The target was a DNA-binding response regulator of the OmpR family from Streptosporangiales, and the sequence used may represent a single domain of that protein.

Target sequence: MRVLIVEDEAALADIVAEGLRDEGIAADVAYDTDSGTMLATTHKYDVIVLDRDTPALGYEDTRRRLAASRARLLVVAAPGDLETSPGADAYLTKPFTYPELIERVRALGTGGGHRVGL

Starting design, a minibinder of 67 residues: NEEDKKLVEELAKNMIDYIEEYGKDKKELRFLQALTVSMSRKIARKFGNPELGELFLEKVEKVFEKR

The predicted pose of the binder on its target:
Amino acid sequence: MRVLIVEDEAALADIVAEGLRDEGIAADVAYDTDSGTMLATTHKYDVIVLDRDTPALGYEDTRRRLAASRARLLVVAAPGDLETSPGADAYLTKPFTYPELIERVRALGTGGGHRVGL
Amino acid sequence: NEEDKKLVEELAKNMIDYIEEYGKDKKELRFLQALTVSMSRKIARKFGNPELGELFLEKVEKVFEKR
Repeated sequence: MRVLIVEDEAALADIVAEGLRDEGIAADVAYDTDSGTMLATTHKYDVIVLDRDTPALGYEDTRRRLAASRARLLVVAAPGDLETSPGADAYLTKPFTYPELIERVRALGTGGGHRVGL
Repeated sequence: NEEDKKLVEELAKNMIDYIEEYGKDKKELRFLQALTVSMSRKIARKFGNPELGELFLEKVEKVFEKR
């Protein structure tokens, strides 16, 4: 399973990616929406984790560009922002725990959650 | 304003509750610290008011010190 993290706060993005990799999940990081959409269209990802507040141009435009990939979309947002974040495959509200994020990513990547060693 | 401040205080309380319940694990605590900083900056942006982001961060950081 391969995951793309789109999050403009570098410290958080890097920790999330590190955590996924510790679980044996390949993860790439994009620190802005332009990089995120470029990676999503030039590489194959199973799950894209998008921080709702990363898009400079707005959520709907970013979501539409990411939807061109076949990846499942997990949107991370403050509770008050969920109603303005339609069209994701799953949602995760802030705050959340590290295991909760991993579990959501695995659930979306269902077929890709099984690791090498079988 | 006072409505915004109350909302920010509620967000901080929710984060504090998470830290108190899950923050005994070192890896989880490091993650929650990074999430706290991210949320403080996004609060400042959302409300157009850096003092509200600072309020969130100040309240939550006290819990990390009690750890």

The site on the target comprised a loop running from Lys94 through Pro95 and Phe96 to Thr97, the adjoining Tyr98, and a helical face bearing Leu12, Ile15 and Val16. Acidic residues, including Glu9, Glu18, Asp22, Asp51, Asp53 and Asp81, lay around this largely nonpolar surface. The binder met it with its first two helices. Each variant was made from the working design, meaning the best design up to that point. All structures were computed and every binding outcome was inferred from them, with nothing measured.

## Variant 1: Tyr22Phe, Phe31Gln and Lys46Leu

The first variant combined Tyr22Phe, Phe31Gln and Lys46Leu. On the binder's first helix, Tyr22 rested against target Thr97. On the second, Phe31 lay among target Leu12, Ile15, Val16, Phe96, Thr97 and Tyr98, and Lys46 formed a salt bridge with target Asp81. The predicted classification was strongly affinity-reducing. The variant could not be placed reliably on the target and was discarded. A polar amide in nonpolar surroundings and the removal of a salt bridge were both plausible causes.

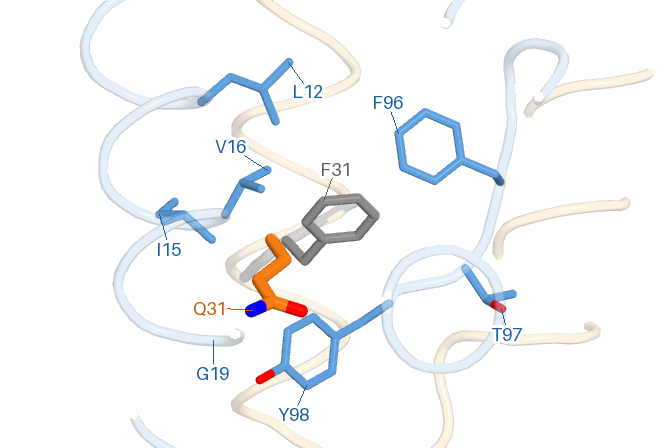
Phe31Gln, overlaid on the earlier design's pose, with the old side chain gray, the new one orange and target residues, including Ile15, Phe96 and Tyr98, blue. Throughout, dashed lines are the polar contacts of just the one model drawn; the text goes by what most predictions agree on, which may be fewer bonds.

## Variant 2: Leu35Met

Leu35, on the binder's second helix, touched target Leu12, Pro95 and Phe96. For Leu35Met, the model expected binding to hold, and leucine stayed. Methionine kept Pro95 and Phe96 but exchanged Leu12 for Lys94. Nearby, binder Ser38 gained a hydrogen bond to target Lys94, and binder Lys42 traded salt bridges with target Glu7 and Asp8 for pairing with Asp81. These gains and losses may have cancelled.

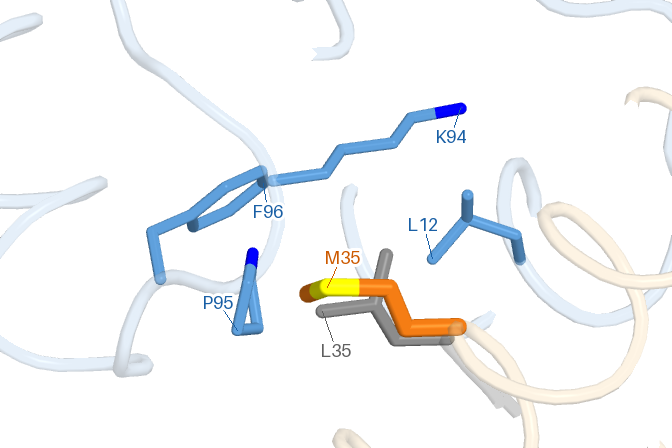
Leu35Met beside target Leu12, Lys94, Pro95 and Phe96.

## Variant 3: Tyr18Phe and Leu35Ile

Tyr18Phe altered a first-helix residue lying along target Pro95, Phe96 and Thr97, while Leu35Ile replaced the leucine beside target Leu12, Pro95 and Phe96. Modeling suggested that the binder gained affinity, and this became the working design. Phe18 preserved the tyrosine's contacts, and Ile35 met target Lys94 in place of Leu12. Binder Ser38 also acquired a hydrogen bond to Lys94, and binder Met39 reached Pro95. A closer fit around the target loop was a likely reason, although neither mutation could be credited alone.

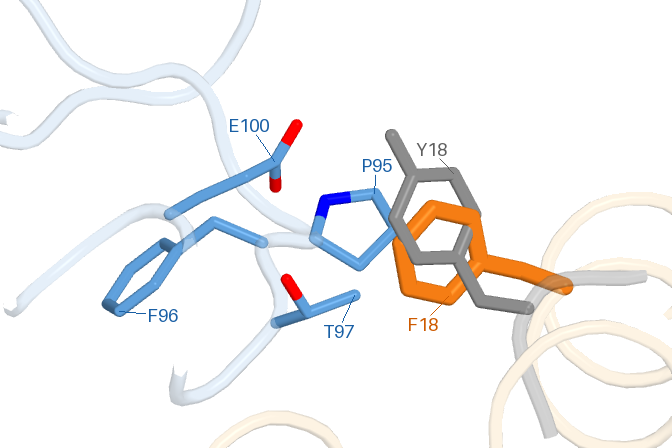
Tyr18Phe with target Pro95, Phe96, Thr97 and Glu100.

## Variant 4: Lys42Thr

Lys42, on the binder's second helix, now formed salt bridges with target Asp53 and Asp81. The prediction was that, if Lys42Thr were made, binding would probably be improved, and the mutation was carried forward. Threonine sat against Asp53 and hydrogen-bonded to it. A short, neutral side chain may have suited this spot better than a flexible cation, since the target's own Lys94 lay nearby.

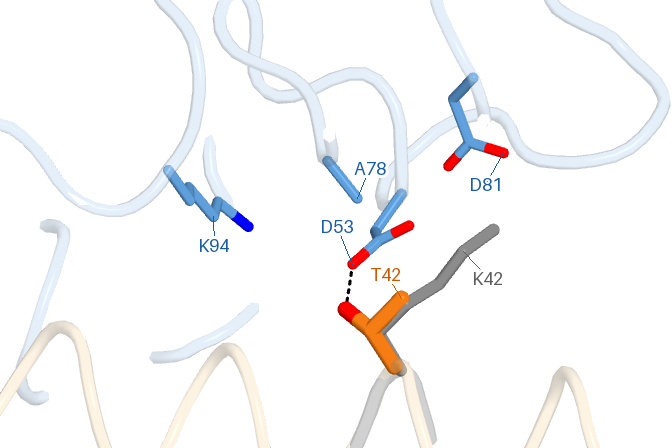
Lys42Thr among target Asp53, Ala78, Asp81 and Lys94.

## Variant 5: Phe18Ser and Lys27Ala

Phe18Ser removed the ring covering target Pro95 to Thr97, and Lys27Ala removed a second-helix lysine that paired with target Asp22 and hydrogen-bonded to Tyr98. Judged against the working design, the pair conferred greatly diminished predicted binding and was rejected. Neither small residue maintained contact with the target. Both were presumably too short to reach it, but their shares of the loss were unresolved.

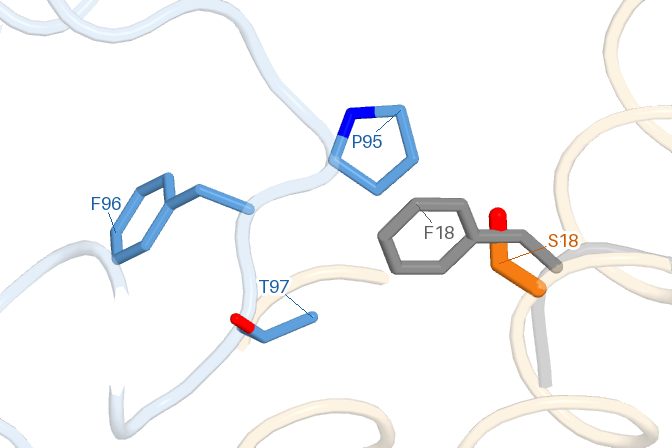
Phe18Ser beside target Pro95, Phe96 and Thr97.

## Variant 6: Lys27Ile, Glu28Asp and Phe31His

Lys27Ile, Glu28Asp and Phe31His all fell on the binder's second helix. Lys27 had engaged target Asp22 and Tyr98, Glu28 had hydrogen-bonded to the Tyr98 backbone, and Phe31 had touched target Ile15, Val16, Phe96 to Tyr98, and Leu101. The variant was computationally classified as strongly affinity-reducing and was set aside. Ile27 had no lasting contact, Asp28 only grazed Tyr98 and Pro99, and His31 retained just Phe96 to Tyr98. Lost polar bonds and a more polar ring at position 31 could each have contributed.

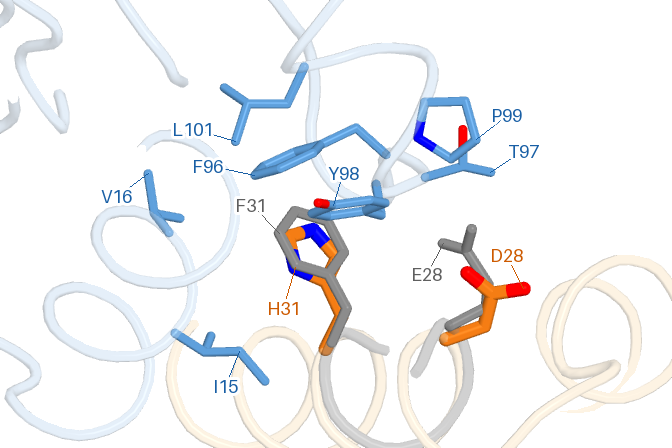
Phe31His and Glu28Asp with target residues including Ile15, Phe96, Tyr98 and Pro99.

## Variant 7: Phe18Glu, Ile35Leu and Arg41Lys

Binder Phe18 and Ile35 both lay against target Pro95 and Phe96, while Arg41, on the second helix, formed a salt bridge with target Glu9. For Phe18Glu, Ile35Leu and Arg41Lys together, the model expected binding to fall sharply, and the working design stood. Lys41 kept the bridge and Leu35 added target Leu12 and Lys94, but Glu18 touched only Pro95. Replacing a ring with a charge was the most evident liability, though it was not isolated.

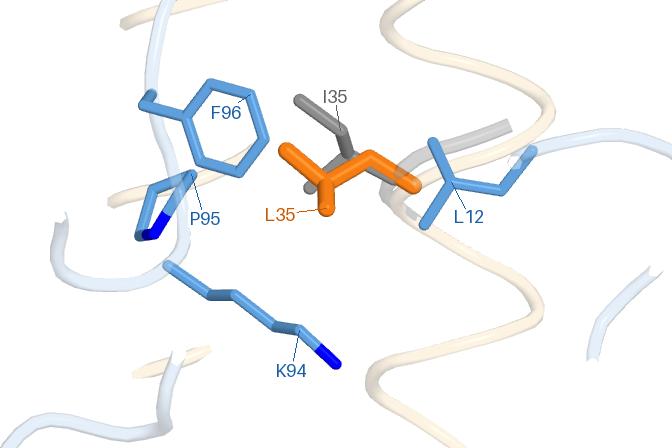
Ile35Leu with target Leu12, Lys94, Pro95 and Phe96.

## Variant 8: Tyr22Asn

Binder Tyr22 leaned on target Thr97. Modeling suggested that, upon Tyr22Asn, the binder retained its affinity, and the working design was left as it was. Asparagine still reached Thr97, implying that this contact did not require an aromatic ring.

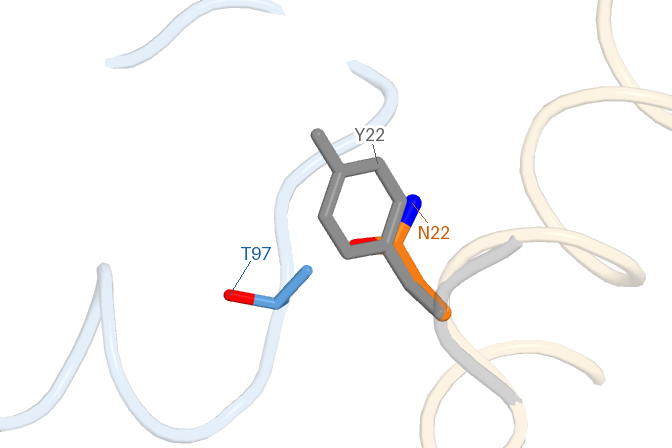
Tyr22Asn next to target Thr97.

## Variant 9: Phe18Asn

Phe18Asn changed only the binder ring that spanned target Pro95, Phe96 and Thr97. If it were made, according to the model, binding would probably be severely compromised, so phenylalanine remained. Asparagine merely brushed Pro95 and Thr97, and new packing between binder Lys27 and target Asp22 did not compensate. The target loop appeared to need a broad nonpolar face opposite it.

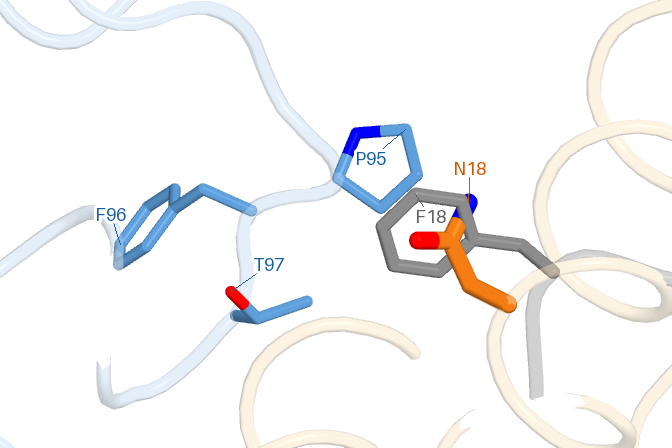
Phe18Asn with target Pro95, Phe96 and Thr97.

## Variant 10: Tyr22His, Arg30Asn and Leu32Phe

Tyr22His was combined with Arg30Asn and Leu32Phe on the binder's second helix. Tyr22 had touched target Thr97, Arg30 had lain across target Ile15 and paired with Glu18, and Leu32 had scarcely reached target Phe96. Relative to the working design, the combination conferred diminished binding in the model and was dropped. His22 and Phe32 both met Thr97, whereas Asn30 only skimmed Ile15. The missing salt bridge to Glu18 offered a reasonable, if unproven, explanation.

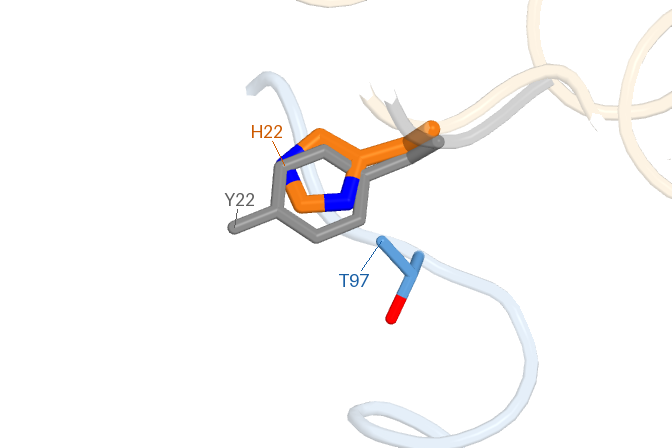
Tyr22His beside target Thr97.

## Variant 11: Arg41Lys

Arg41Lys, made alone, replaced the binder arginine that lay against target Glu9 and paired with its charge. The predicted classification was affinity-neutral, leaving the working design unchanged. Lysine reproduced both the packing and the salt bridge, suggesting that either cation could serve.

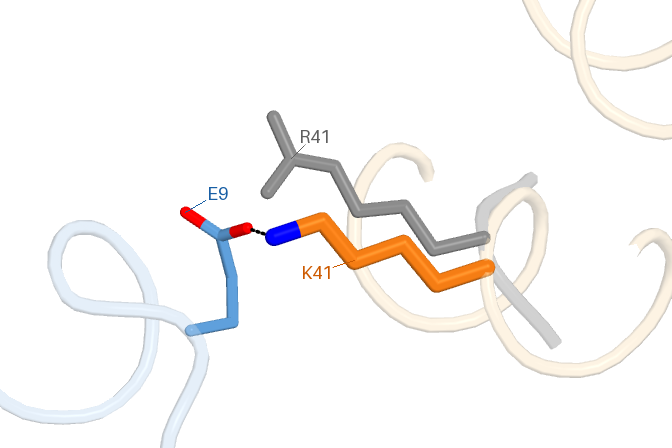
Arg41Lys opposite target Glu9.

## Variant 12: Phe18Tyr, Ile35Leu and Arg41Glu

Phe18Tyr and Ile35Leu restored the starting residues at positions touching target Pro95 and Phe96, and Arg41Glu reversed the charge paired with target Glu9. For this combination, the model expected binding to fall, and it was not adopted. Tyr18 added a hydrogen bond to the target Thr97 backbone and Leu35 reached target Leu12 and Lys94, but Glu41 placed a negative charge near Glu9. Both that repulsion and the reversal of an earlier favorable pair probably mattered.

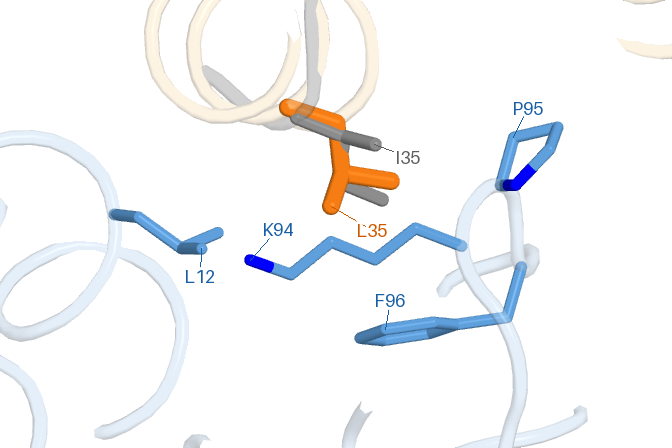
Ile35Leu among target Leu12, Lys94, Pro95 and Phe96.

## Variant 13: Phe31Leu

Binder Phe31 contacted target Ile15, Val16, Phe96, Thr97, Tyr98 and Leu101. Modeling suggested that, upon Phe31Leu, the binder gained affinity, and leucine entered the working design. It touched only Phe96, Thr97 and Tyr98, and binder Lys27 lost its hydrogen bond to Tyr98. The contacts therefore did not explain the gain, although a smaller hydrophobic side chain may have been easier to accommodate.

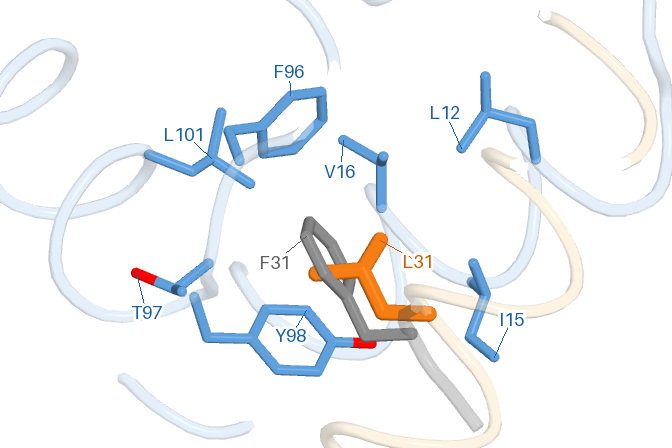
Phe31Leu with target residues including Ile15, Val16, Phe96 and Tyr98.

## Variant 14: Glu28Phe

Binder Glu28 rested on target Tyr98 and hydrogen-bonded to its backbone. Were Glu28Phe made, binding was predicted to be heavily compromised, and glutamate was retained. The ring lay against target Tyr98 and Pro99, and binder Ala34 gained contact with target Ala11, but the hydrogen bond disappeared. Nonpolar contact apparently could not make up for depriving a backbone group of its partner.

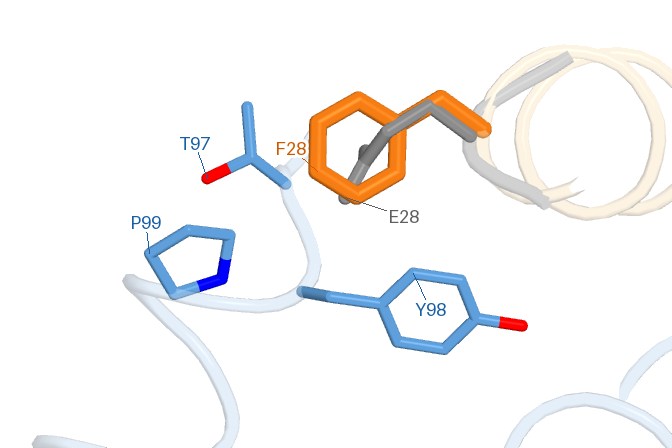
Glu28Phe beside target Thr97, Tyr98 and Pro99.

## Variant 15: Glu28Phe and Ser38Asp

Glu28Phe was next paired with Ser38Asp, replacing second-helix residues that hydrogen-bonded to the target's Tyr98 backbone and to Lys94, respectively. Judged against the working design, the pair conferred much weaker predicted binding and was discarded. Phe28 again met Tyr98 and Pro99 without the hydrogen bond. Asp38 formed a salt bridge with Lys94 but approached the like charges of target Glu7, Asp8, Asp51 and Asp53. Repulsion was plausible, yet Glu28Phe alone had already produced a large loss.

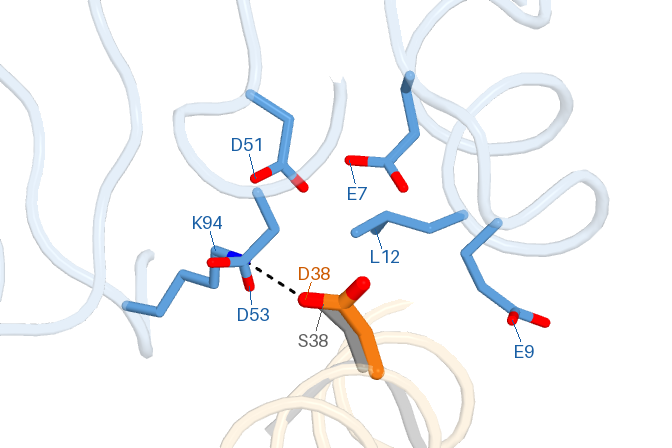
Ser38Asp among target Glu7, Glu9, Leu12, Asp51, Asp53 and Lys94.

## Variant 16: Asn1Gly, Tyr22Asn and Arg41Lys

Asn1Gly, at the binder's amino terminus, accompanied Tyr22Asn and Arg41Lys. Asn1 had made no persistent target contact, Tyr22 had touched target Thr97, and Arg41 had by now paired with target Asp8 as well as Glu9. The computed classification was affinity-enhancing, and all three mutations were kept. Gly1 remained uninvolved, Asn22 stayed on Thr97, and Lys41 bridged only to Glu9. These contacts did not account for the improvement, particularly as the latter two mutations had each been neutral in an earlier background.

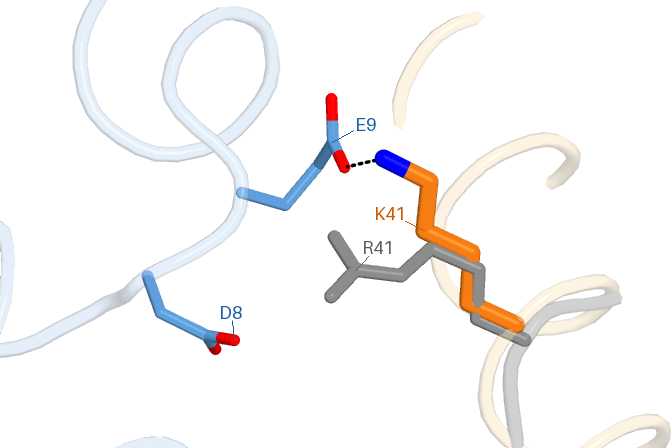
Arg41Lys with target Asp8 and Glu9.

## Variant 17: Met15Gly, Phe18Tyr and Ser38His

On the binder's first helix, Met15 touched target Pro95 and Phe18 covered Pro95 to Thr97, while on the second, Ser38 hydrogen-bonded to target Lys94. For Met15Gly, Phe18Tyr and Ser38His together, the model expected binding to fall, and none was retained. Tyr18 gained hydrogen bonds to target Glu100 and the Thr97 backbone, and His38 bonded to target Asp51 and Lys94, but Gly15 lost Pro95. Glycine's tendency to destabilize helices, the lost packing or crowding by histidine may have outweighed the new bonds.

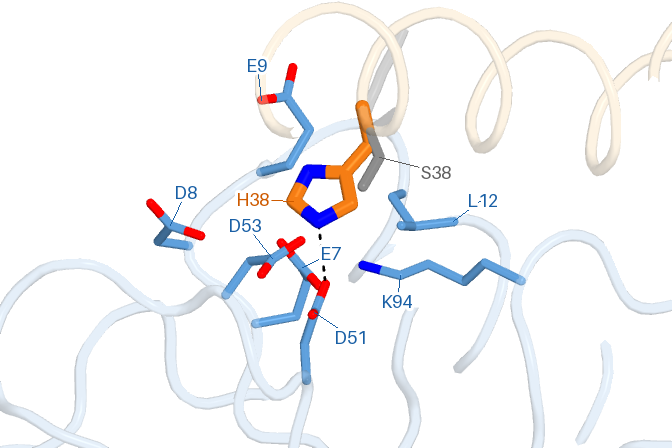
Ser38His with target residues including Glu9, Leu12, Asp51 and Lys94.

## The final design and the target's preferences

The best design overall was variant 16, which carried Asn1Gly, Tyr18Phe, Tyr22Asn, Phe31Leu, Leu35Ile, Arg41Lys and Lys42Thr. It was predicted to bind far better than the starting design, and its interface was modeled with confidence.

Final sequence: GEEDKKLVEELAKNMIDFIEENGKDKKELRLLQAITVSMSKTIARKFGNPELGELFLEKVEKVFEKR

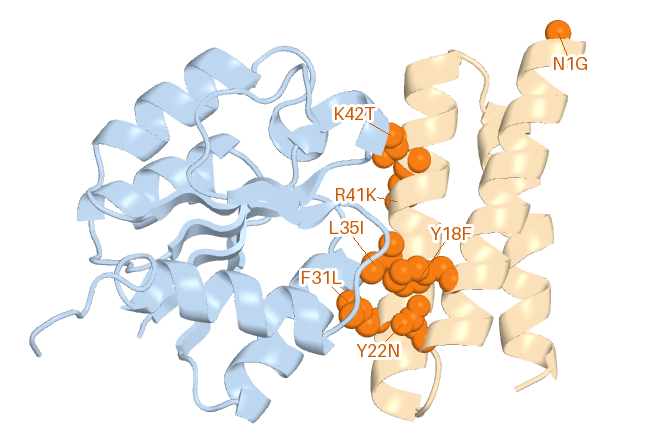
The final complex, with the target pale blue, the binder pale orange and side chains that differ from the start shown as orange spheres.

The predictions favored a binder that covered the target's Lys94 to Tyr98 segment with nonpolar side chains: an aromatic ring at binder position 18, leucine in preference to phenylalanine at 31, and an aliphatic residue at 35, supported by Met15 and Met39. Around these, they favored Glu28 hydrogen-bonded to the target Tyr98 backbone and threonine rather than lysine at 42, facing target Asp53. The best design also kept a small Ser38 beside target Lys94, and cations at binder positions 27, 30, 41, 45 and 46 opposite target Asp22, Glu18, Glu9, Asp53 and Asp81, respectively, although none of those charges was removed in isolation. Position 22 accepted tyrosine or asparagine, and position 41 arginine or lysine.

The changes most clearly disfavored were a small polar residue at 18 and phenylalanine in place of Glu28. On the weaker evidence of combined mutations, the predictions also argued against polar residues at 31, glycine at 15, loss of the cations at 27 and 30, and acidic side chains facing the target's own acidic residues.